Mutating a minibinder against an excisionase family DNA binding protein

The surface covered by this binder, on an excisionase family DNA binding protein from Actinomycetes, consisted of an exposed strand edge, a largely hydrophobic helical face beside it, and a helix rich in arginine. The 76-residue minibinder paired its first strand with that edge and laid its second strand and both helices over the surrounding surface. All structures and binding effects described here were inferred by computation, not observed in experiments.

Target sequence: MAARVDSTNRVITSESDAHVAREVLDELQGPDGVLRVEHAGRVAEPIPPEVGRVLQQVLDVMAHGGTVTISSTPAELTTSSAAAILGISRPTLLKMARADEIPSHQVGTHTRFRAEDVHAERRARRERERAAFAELRSLEDED

Starting binder: GLFLEVELEADGKTTVFPFEDKPGNPYAKLLQRLLLEVPSIVPEGSIKSPKLAYKRVQEVIDEVLEEMREDAERNQ

This is the structural model for those sequences.
């Protein structure tokens, strides 16, 4: 019962040794800018472009001391799972859905949410929090 | 299916990559596996060589590709 409905959040922060991340990127990247790997002593095979682009940017961010956050969930979420991701109550989420503040759909009598929409809302909430904190610091500086 | 969101934050800038597995293309699974290996690719305080990290990336890709091949054969 447990694993399929539960979201998995993993936070990968920048490593303290960012130069190694850059060197790994340099080793993977061919002269044409395509990431490649050697497979069991065979000719280097390109990493799928969609994966390579993201991996390259992840390594670049780590090399510059940035932060990488990874969230993995089922693509379709129950109300409980979506609420947990957003850090709000189920009733609050359902109120938002009824007000069209977050997309939702029905599967039988159950309300469901697409993971993409839930994570977009999570990011929007985090951005609002960051902006509010920055405004507070600005007011303190004016004192 | 699996939904993967990769969020990158550096220099006050945030970039987001939503990624979802598609039939025949489990690239979210591949990327998740690679990113979970990043701590061992770039180990804290004991980095031996970038070649070891490169080798580990190759092994993970090899493992995922083999899983994809086995799944395709099973579904024949």
């Amino acid at each position: 019962m447990a694993a399929r409905v539960d979201s998995t959040n993993r936070v990968i922060t920048s490593e303290s040794d960012a130069h190694v991340a850059r060197e790994v990127l340099d080793e993977l990247q061919g002269p044409d800018g395509v990431l490649r790997v050697e497979h069991a002593g065979r000719v280097a095979e390109p990493i799928p472009p969609e994966v390579g682009r993201v991996l390259q940017q992840v390594l670049d961010v780590m090399a510059h001391g940035g932060t990488v956050t990874i969230s993995s969930t089922p693509a379709e979420l129950t109300t409980s799972s979506a609420a947990a991701i957003l850090g709000i109550s189920r009733p609050t989420l359902l109120k938002m859905a009824r007000a069209d503040e977050i997309p939702s759909h029905q599967v039988g009598t159950h309300t469901r949410f697409r993971a993409e929409d839930v994570h977009a809302e999570r990011r929007a909430r985090r951005e609002r929090e960051r902006a509010a904190f920055a405004e507070l610091r600005s007011l303190e500086d004016e004192d | 299916g699996l939904f993967l969101e990769v969020e990158l934050e550096a220099d006050g800038k945030t970039t987001v990559f939503p990624f979802e597995d598609k039939p025949g293309n489990p690239y979210a699974k591949l990327l998740q596996r690679l990113l979970l290996e990043v701590p061992s690719i770039v180990p804290e305080g004991s980095i031996k060589s970038p070649k070891l990290a490169y080798k580990r990336v190759q092994e993970v890709i090899d493992e995922v590709l083999e899983e994809m091949r086995e799944d395709a054969e099973r579904n024949q």

Each round mutated the current lead, meaning the best binder up to that point, so mutated positions always refer to the binder.

Round 1. With L to H at position 2, predicted affinity for the target decreased. In the first strand, leucine had only grazed target S72 and T73, whereas histidine settled against T73 and P74. Meanwhile binder F3 lost contact with target A75, and binder L4 with target I70, so the new ring may have unsettled its neighbours. The starting design remained the lead.

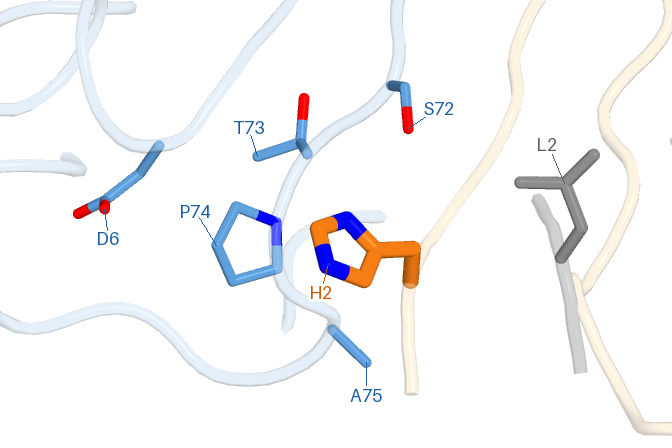
L to H at position 2 near target S72, T73 and P74, with the old binder laid onto the new pose, the old side chain gray, the new one orange and target residues blue. Here and below, any dashes link polar atoms that lie close in one sampled model; the text counts only contacts that most of the models share.

Round 2. P to K at position 43 was expected to improve binding. This proline in the first helix had made no lasting contact. Lysine lay against target V11, hydrogen bonded to the backbone of I12 and formed a salt bridge with D17, so its reach and positive charge probably both helped. Nearby, binder V38 gained target L55 and L59. This variant became the current lead.

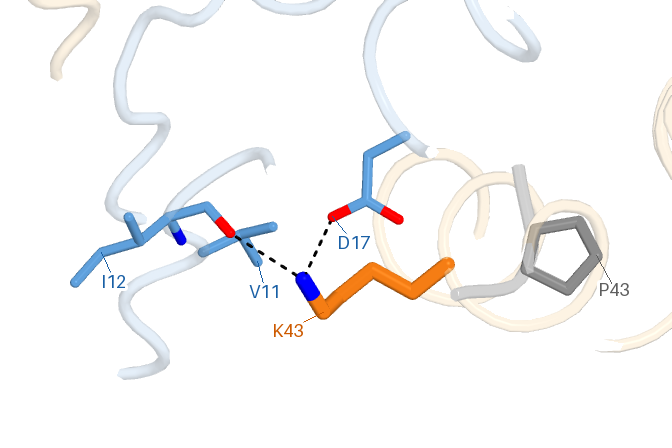
P to K at position 43, with target V11, I12 and D17.

Round 3. As a variant of the current lead, V to K at position 42 was a weaker predicted binder. From the first helix, valine had nestled among target D17, V20, A21 and M62. Lysine formed a salt bridge with D17 but gave up the nonpolar partners, and binder V38 lost target L55 and L59. The charge pair apparently could not repay the lost packing, and valine stayed.

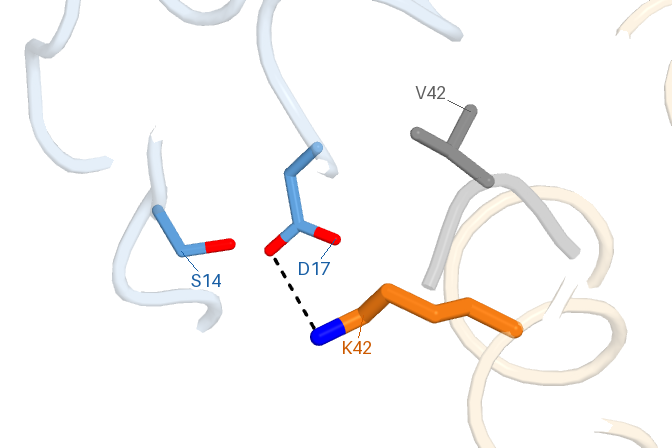
V to K at position 42 near target S14 and D17, with the old binder laid onto the new pose.

Round 4. Binding was modelled for E to Y at position 20, L to F at position 31, K to E at position 43 and P to R at position 50 together, and the result was a loss relative to the current lead. Binder Y20 traded a salt bridge with target R114 for a hydrogen bond to E116, binder F31 added target E50, and binder R50 paired with target E23. Binder E43 lost the lysine's interactions and put a negative charge beside target D17. That repulsion was a plausible cause, though it was not isolated. The set was dropped.

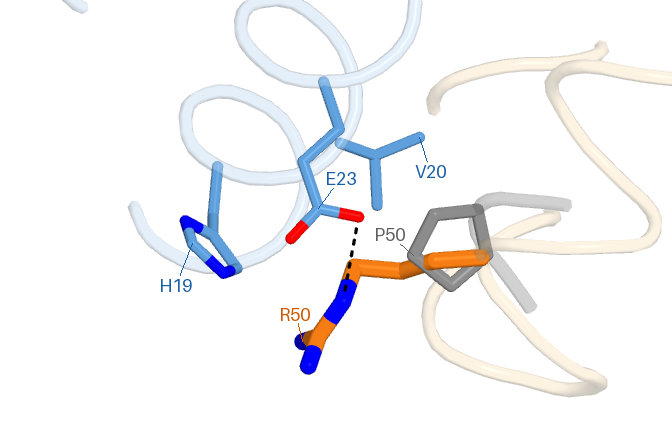
P to R at position 50, with target H19, V20 and E23.

Round 5. With V to H at position 6, computed affinity decreased. This first-strand valine had rested on target I70, while histidine leaned on V58 instead. A larger, polar ring probably suited those hydrophobic surroundings poorly, and the lead kept valine.

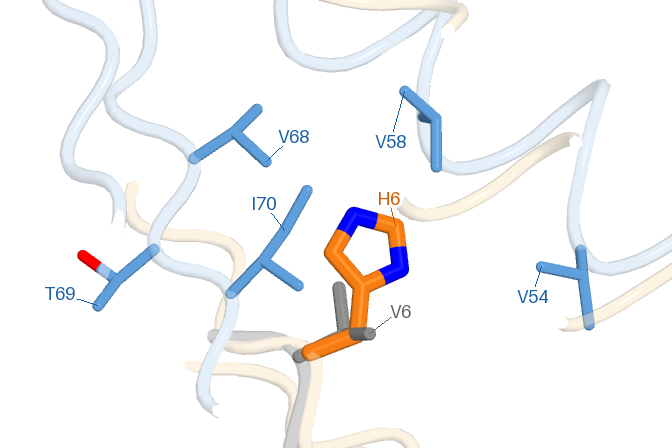
V to H at position 6, with target V54, V58, V68 and I70.

Round 6. E to I at position 9 was expected to leave binding as it was. Both residues hydrogen bonded to target T67 from backbone to backbone, an interaction that needs no particular side chain. That likely explained the tolerance, and the mutation was not carried forward.

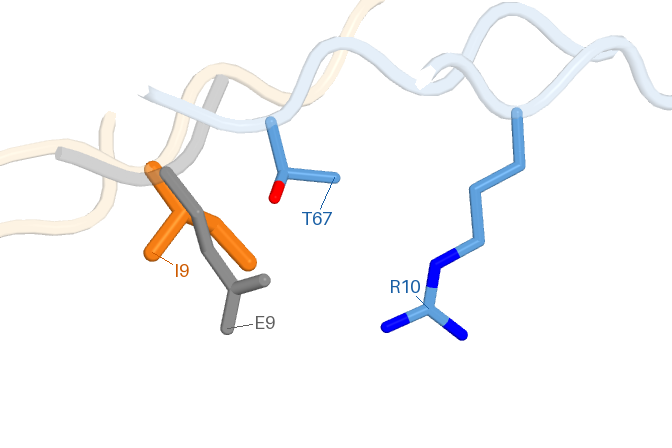
E to I at position 9, with target R10 and T67.

Round 7. The variant with L to M at position 4 was predicted to bind about as well as the current lead. The first-strand leucine had sat against target S72, and methionine only brushed I70, S71 and S72. That packing seemed to matter little, and leucine stayed.

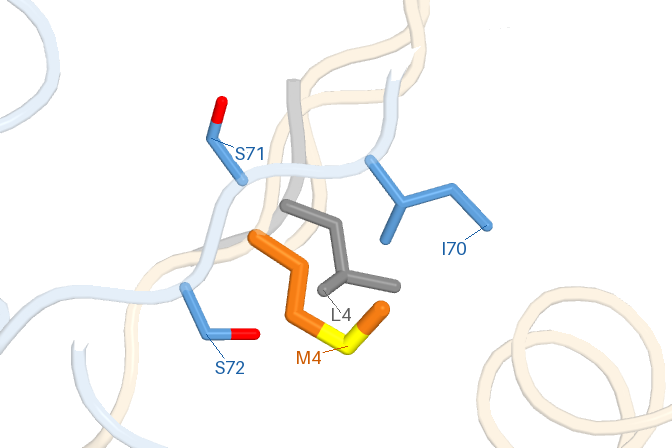
L to M at position 4, with target I70, S71 and S72.

Round 8. For D to E at position 62, modelled binding came out roughly level with the current lead. Aspartate in the second helix had leaned on target H39, while the longer glutamate skimmed V37, E38 and H39. It preserved the charge without finding a firm partner and was not kept.

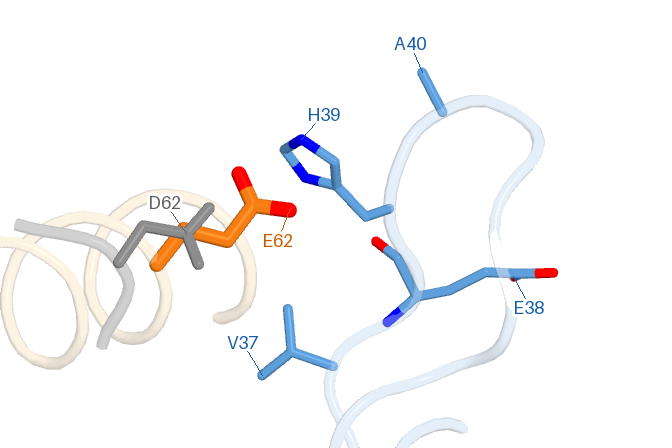
D to E at position 62, with target V37, E38 and H39.

Round 9. With P to F at position 18, predicted affinity was maintained. Neither residue at this second-strand site held a steady contact with the target, so the aromatic ring presumably had nothing to bury itself against. The lead was unchanged.

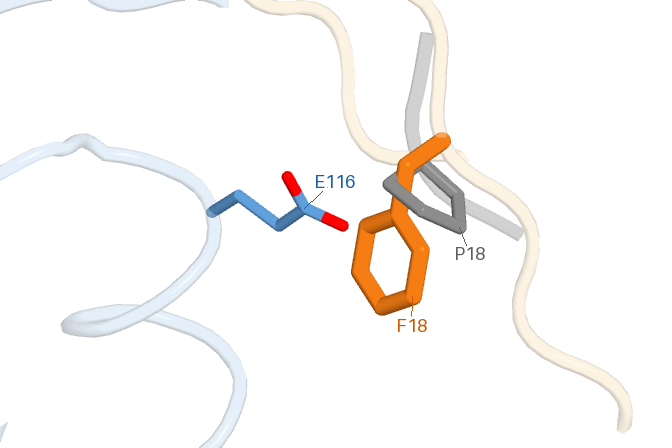
P to F at position 18, with target E116.

Round 10. Combining L to F at position 2, E to A at position 9, V to R at position 16 and I to E at position 61 was expected to weaken binding. Binder F2 remained peripheral, and A9 kept the backbone bond to target T67. Binder R16 still touched target R123 but brought positive charge near R126 and R130. In the second helix, I61 had contacted target V37 and I47, and glutamate kept only V37. Either repulsion or a charge in a hydrophobic site could have been responsible. None was kept.

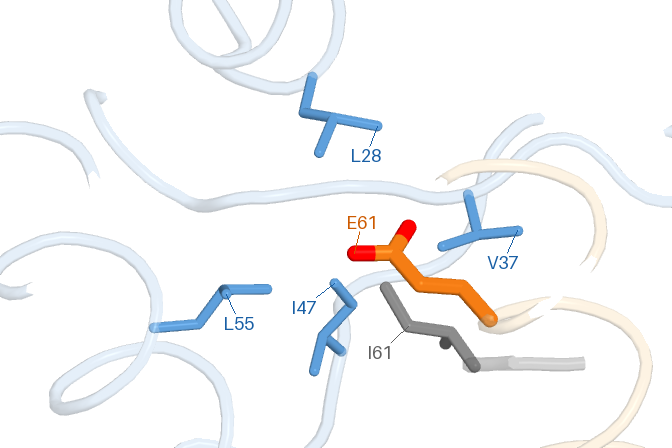
I to E at position 61, with target L28, V37, I47 and L55.

Round 11. The variant with E to M at position 9, P to R at position 18, V to A at position 42 and R to F at position 69 was a weaker predicted binder. Binder M9 preserved the strand pairing, and F69 settled onto target H39. However, binder R18 approached the like-charged target R123, and binder A42 kept target V20 and A21 while losing D17 and M62. Repulsion and thinner packing were both plausible costs that this round could not separate. The lead stood.

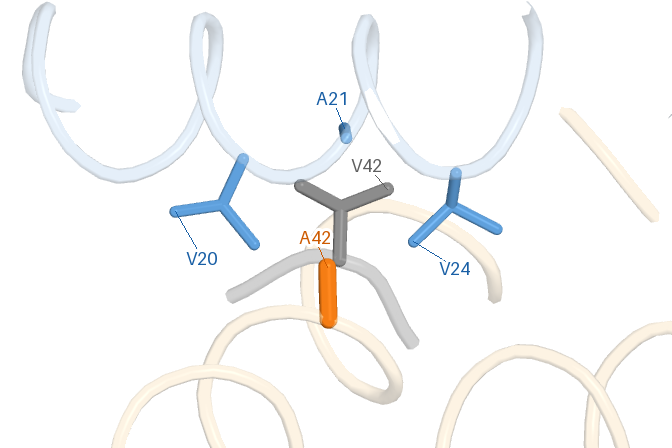
V to A at position 42 near target V20, A21 and V24, with the old binder laid onto the new pose.

Round 12. Binding was computed for F to L at position 3, L to I at position 36, K to N at position 43 and R to H at position 69, and it fell below that of the current lead. Binder L3 kept the backbone bond to target T73 but no longer reached H119. Binder N43 touched target D17 without the salt bridge or the bond to I12. Positions 36 and 69 had little contact before or after, so suspicion fell on 3 and 43, without proof against either. The set was discarded.

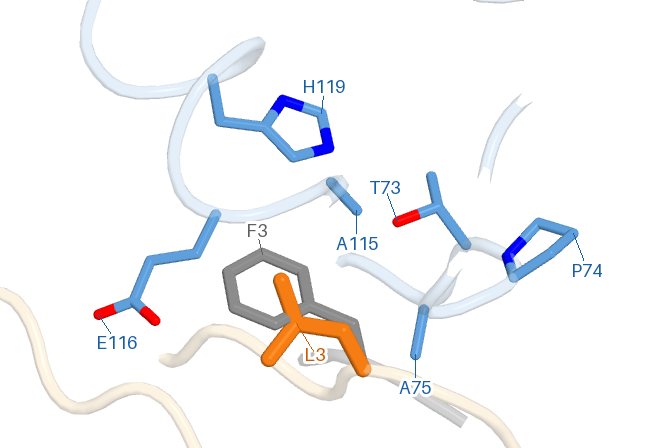
F to L at position 3, with target T73, A115, E116 and H119.

Round 13. With L to M at position 8, modelled affinity was maintained. Both first-strand side chains fitted among target Q57, V58, V61 and V68, suggesting that a hydrophobic residue of similar size was enough. Leucine stayed.

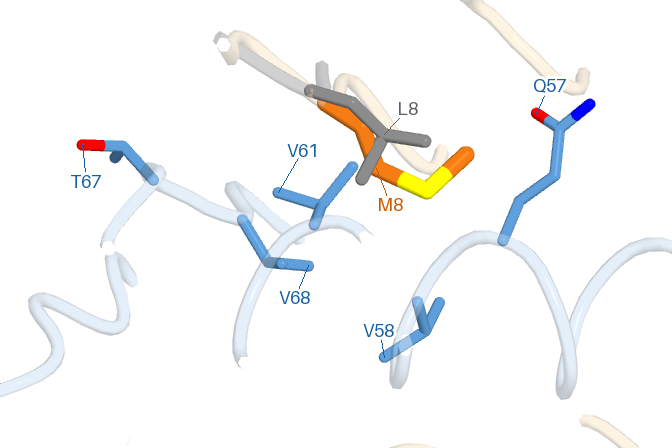
L to M at position 8, with target Q57, V58, V61 and V68.

Round 14. E to Q at position 5 was expected to weaken binding. Glutamine kept the first strand's backbone bond to target S71 and the contact with H119, but lost the salt bridges to R122 and R123. Since the two side chains have nearly the same shape, the missing negative charge was the likely cause. The lead retained glutamate.

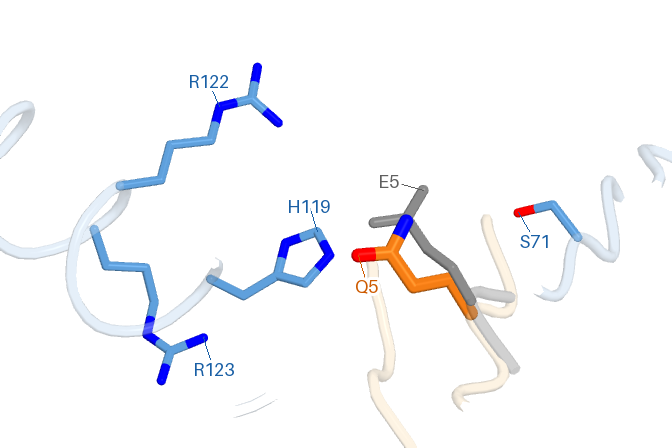
E to Q at position 5, with target S71, H119, R122 and R123.

Round 15. As a variant of the current lead, P to V at position 39 was a stronger predicted binder. Proline had touched target V11, M62 and I70, and valine kept only V11 and M62, so local contacts did not explain the gain. Proline lacks the amide hydrogen used in helical hydrogen bonds, and replacing it may have let the first helix sit better. Contacts also shifted elsewhere, including a new hydrogen bond from binder Y27 to target E50. This became the current lead, carrying V39 and K43.

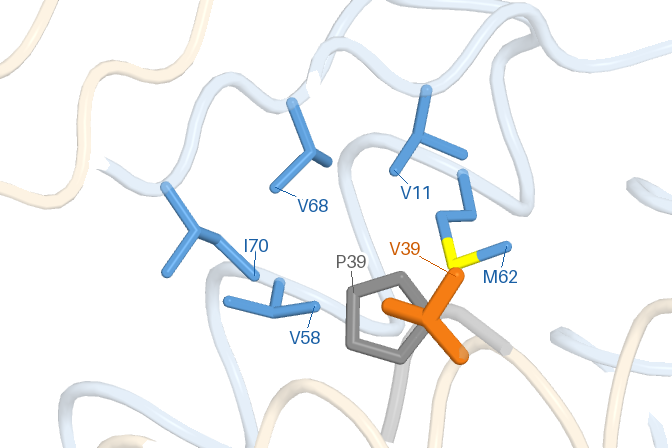
P to V at position 39, with target V11, M62 and I70.

Round 16. For L to M at position 31, the computed result was near parity with the current lead. From the first helix, leucine had contacted target V54, and methionine reached V51 as well. Binder Y27, however, lost its hold on target E50 and V51, so the changes may have cancelled. The lead was unchanged.

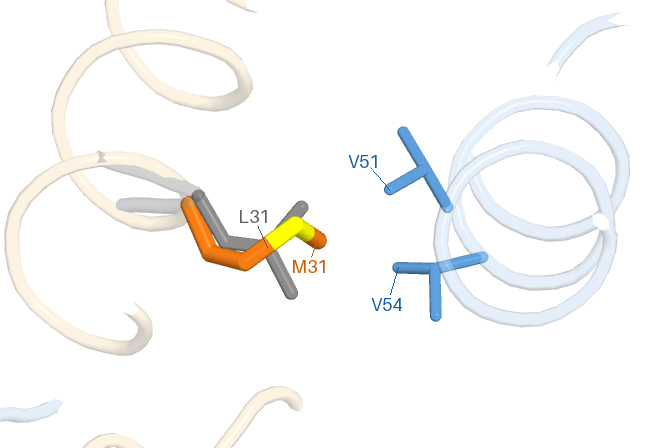
L to M at position 31, with target V51 and V54.

Round 17. With D to N at position 62, predicted affinity was maintained. In this lead, aspartate had touched and hydrogen bonded to target H39. Asparagine bonded to the backbone of target E38 instead, apparently an even trade, and the lead stayed as it was.

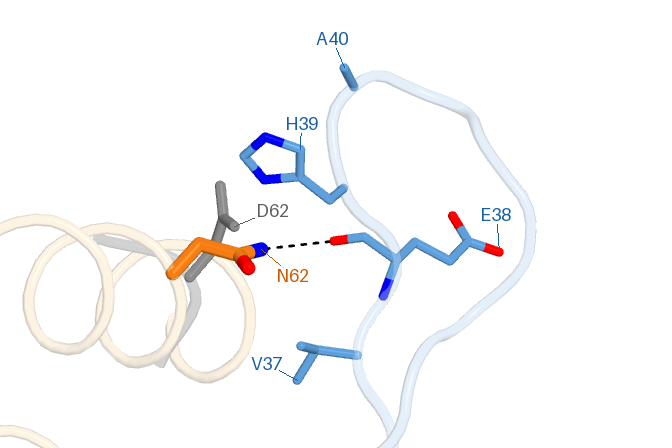
D to N at position 62, with target V37, E38 and H39.

Round 18. E to R at position 20 was expected to leave binding about the same. The second-strand glutamate had rested against target A75, whereas arginine came near the positive R114. The contacts did not explain why this was tolerated, though a flexible side chain may ease such repulsion. Glutamate stayed.

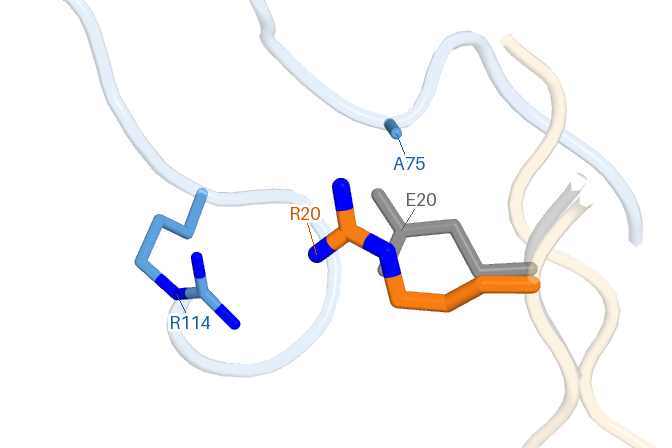
E to R at position 20, with target A75 and R114.

Round 19. The variant with P to T at position 18, Y to F at position 27, L to M at position 31 and D to N at position 62 was a stronger predicted binder than the current lead. Binder T18 only grazed target R123. In the first helix, F27 lost the tyrosine's hydrogen bond but stayed against target E50 and V51, while binder M31 spanned target V51 and V54. Binder N62 bonded to the backbone of target E38 and still touched H39. The mutations at 31 and 62 had each been neutral alone, so the gain could have come from the other two or from the combination. All four were kept.

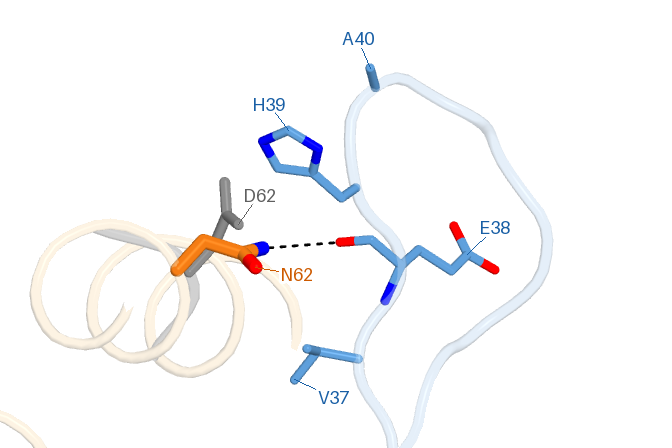
D to N at position 62, with target V37, E38, H39 and A40.

The round 19 design was the best overall, and its predicted binding was far better than that of the start. It differed from the starting binder by T18, F27, M31, V39, K43 and N62.

Final binder: GLFLEVELEADGKTTVFTFEDKPGNPFAKLMQRLLLEVVSIVKEGSIKSPKLAYKRVQEVINEVLEEMREDAERNQ

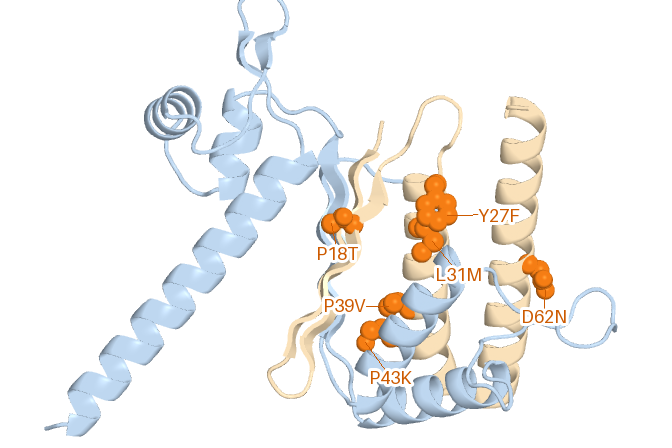
The whole final complex, with the target pale blue, the binder pale orange and the side chains that differ from the start as orange spheres.

For this target, the predictions favored a strand whose backbone, at binder positions 1, 3, 5, 7 and 9, paired with the target stretch from A75 back to T67. Along it, they favored a negative charge at 5 for target R122 and R123, a compact nonpolar residue at 6, and leucine or methionine at 8. Phenylalanine at 3 reached target H119, though its value was never tested alone.

In the first helix, they favored valine over proline at 39, valine at 42 against target V20, A21 and M62, and lysine at 43 for target D17 and the I12 backbone. The best model also covered target V51 and V54 with hydrophobic residues at 27, 31 and 35, and set binder I61 against target L28, V37, I47 and L55. Binder positions 4, 9, 18, 20 and 62 tolerated the single mutations tried.

The predictions argued against histidine at 2 or 6, neutralizing position 5, and trading the packing at 42 for a salt bridge. Less firmly, since the evidence came from combined mutations, they also argued against shrinking 3 or 42, replacing the lysine at 43, putting an acid at 61, and placing arginine at 16 or 18 opposite the target's own arginines.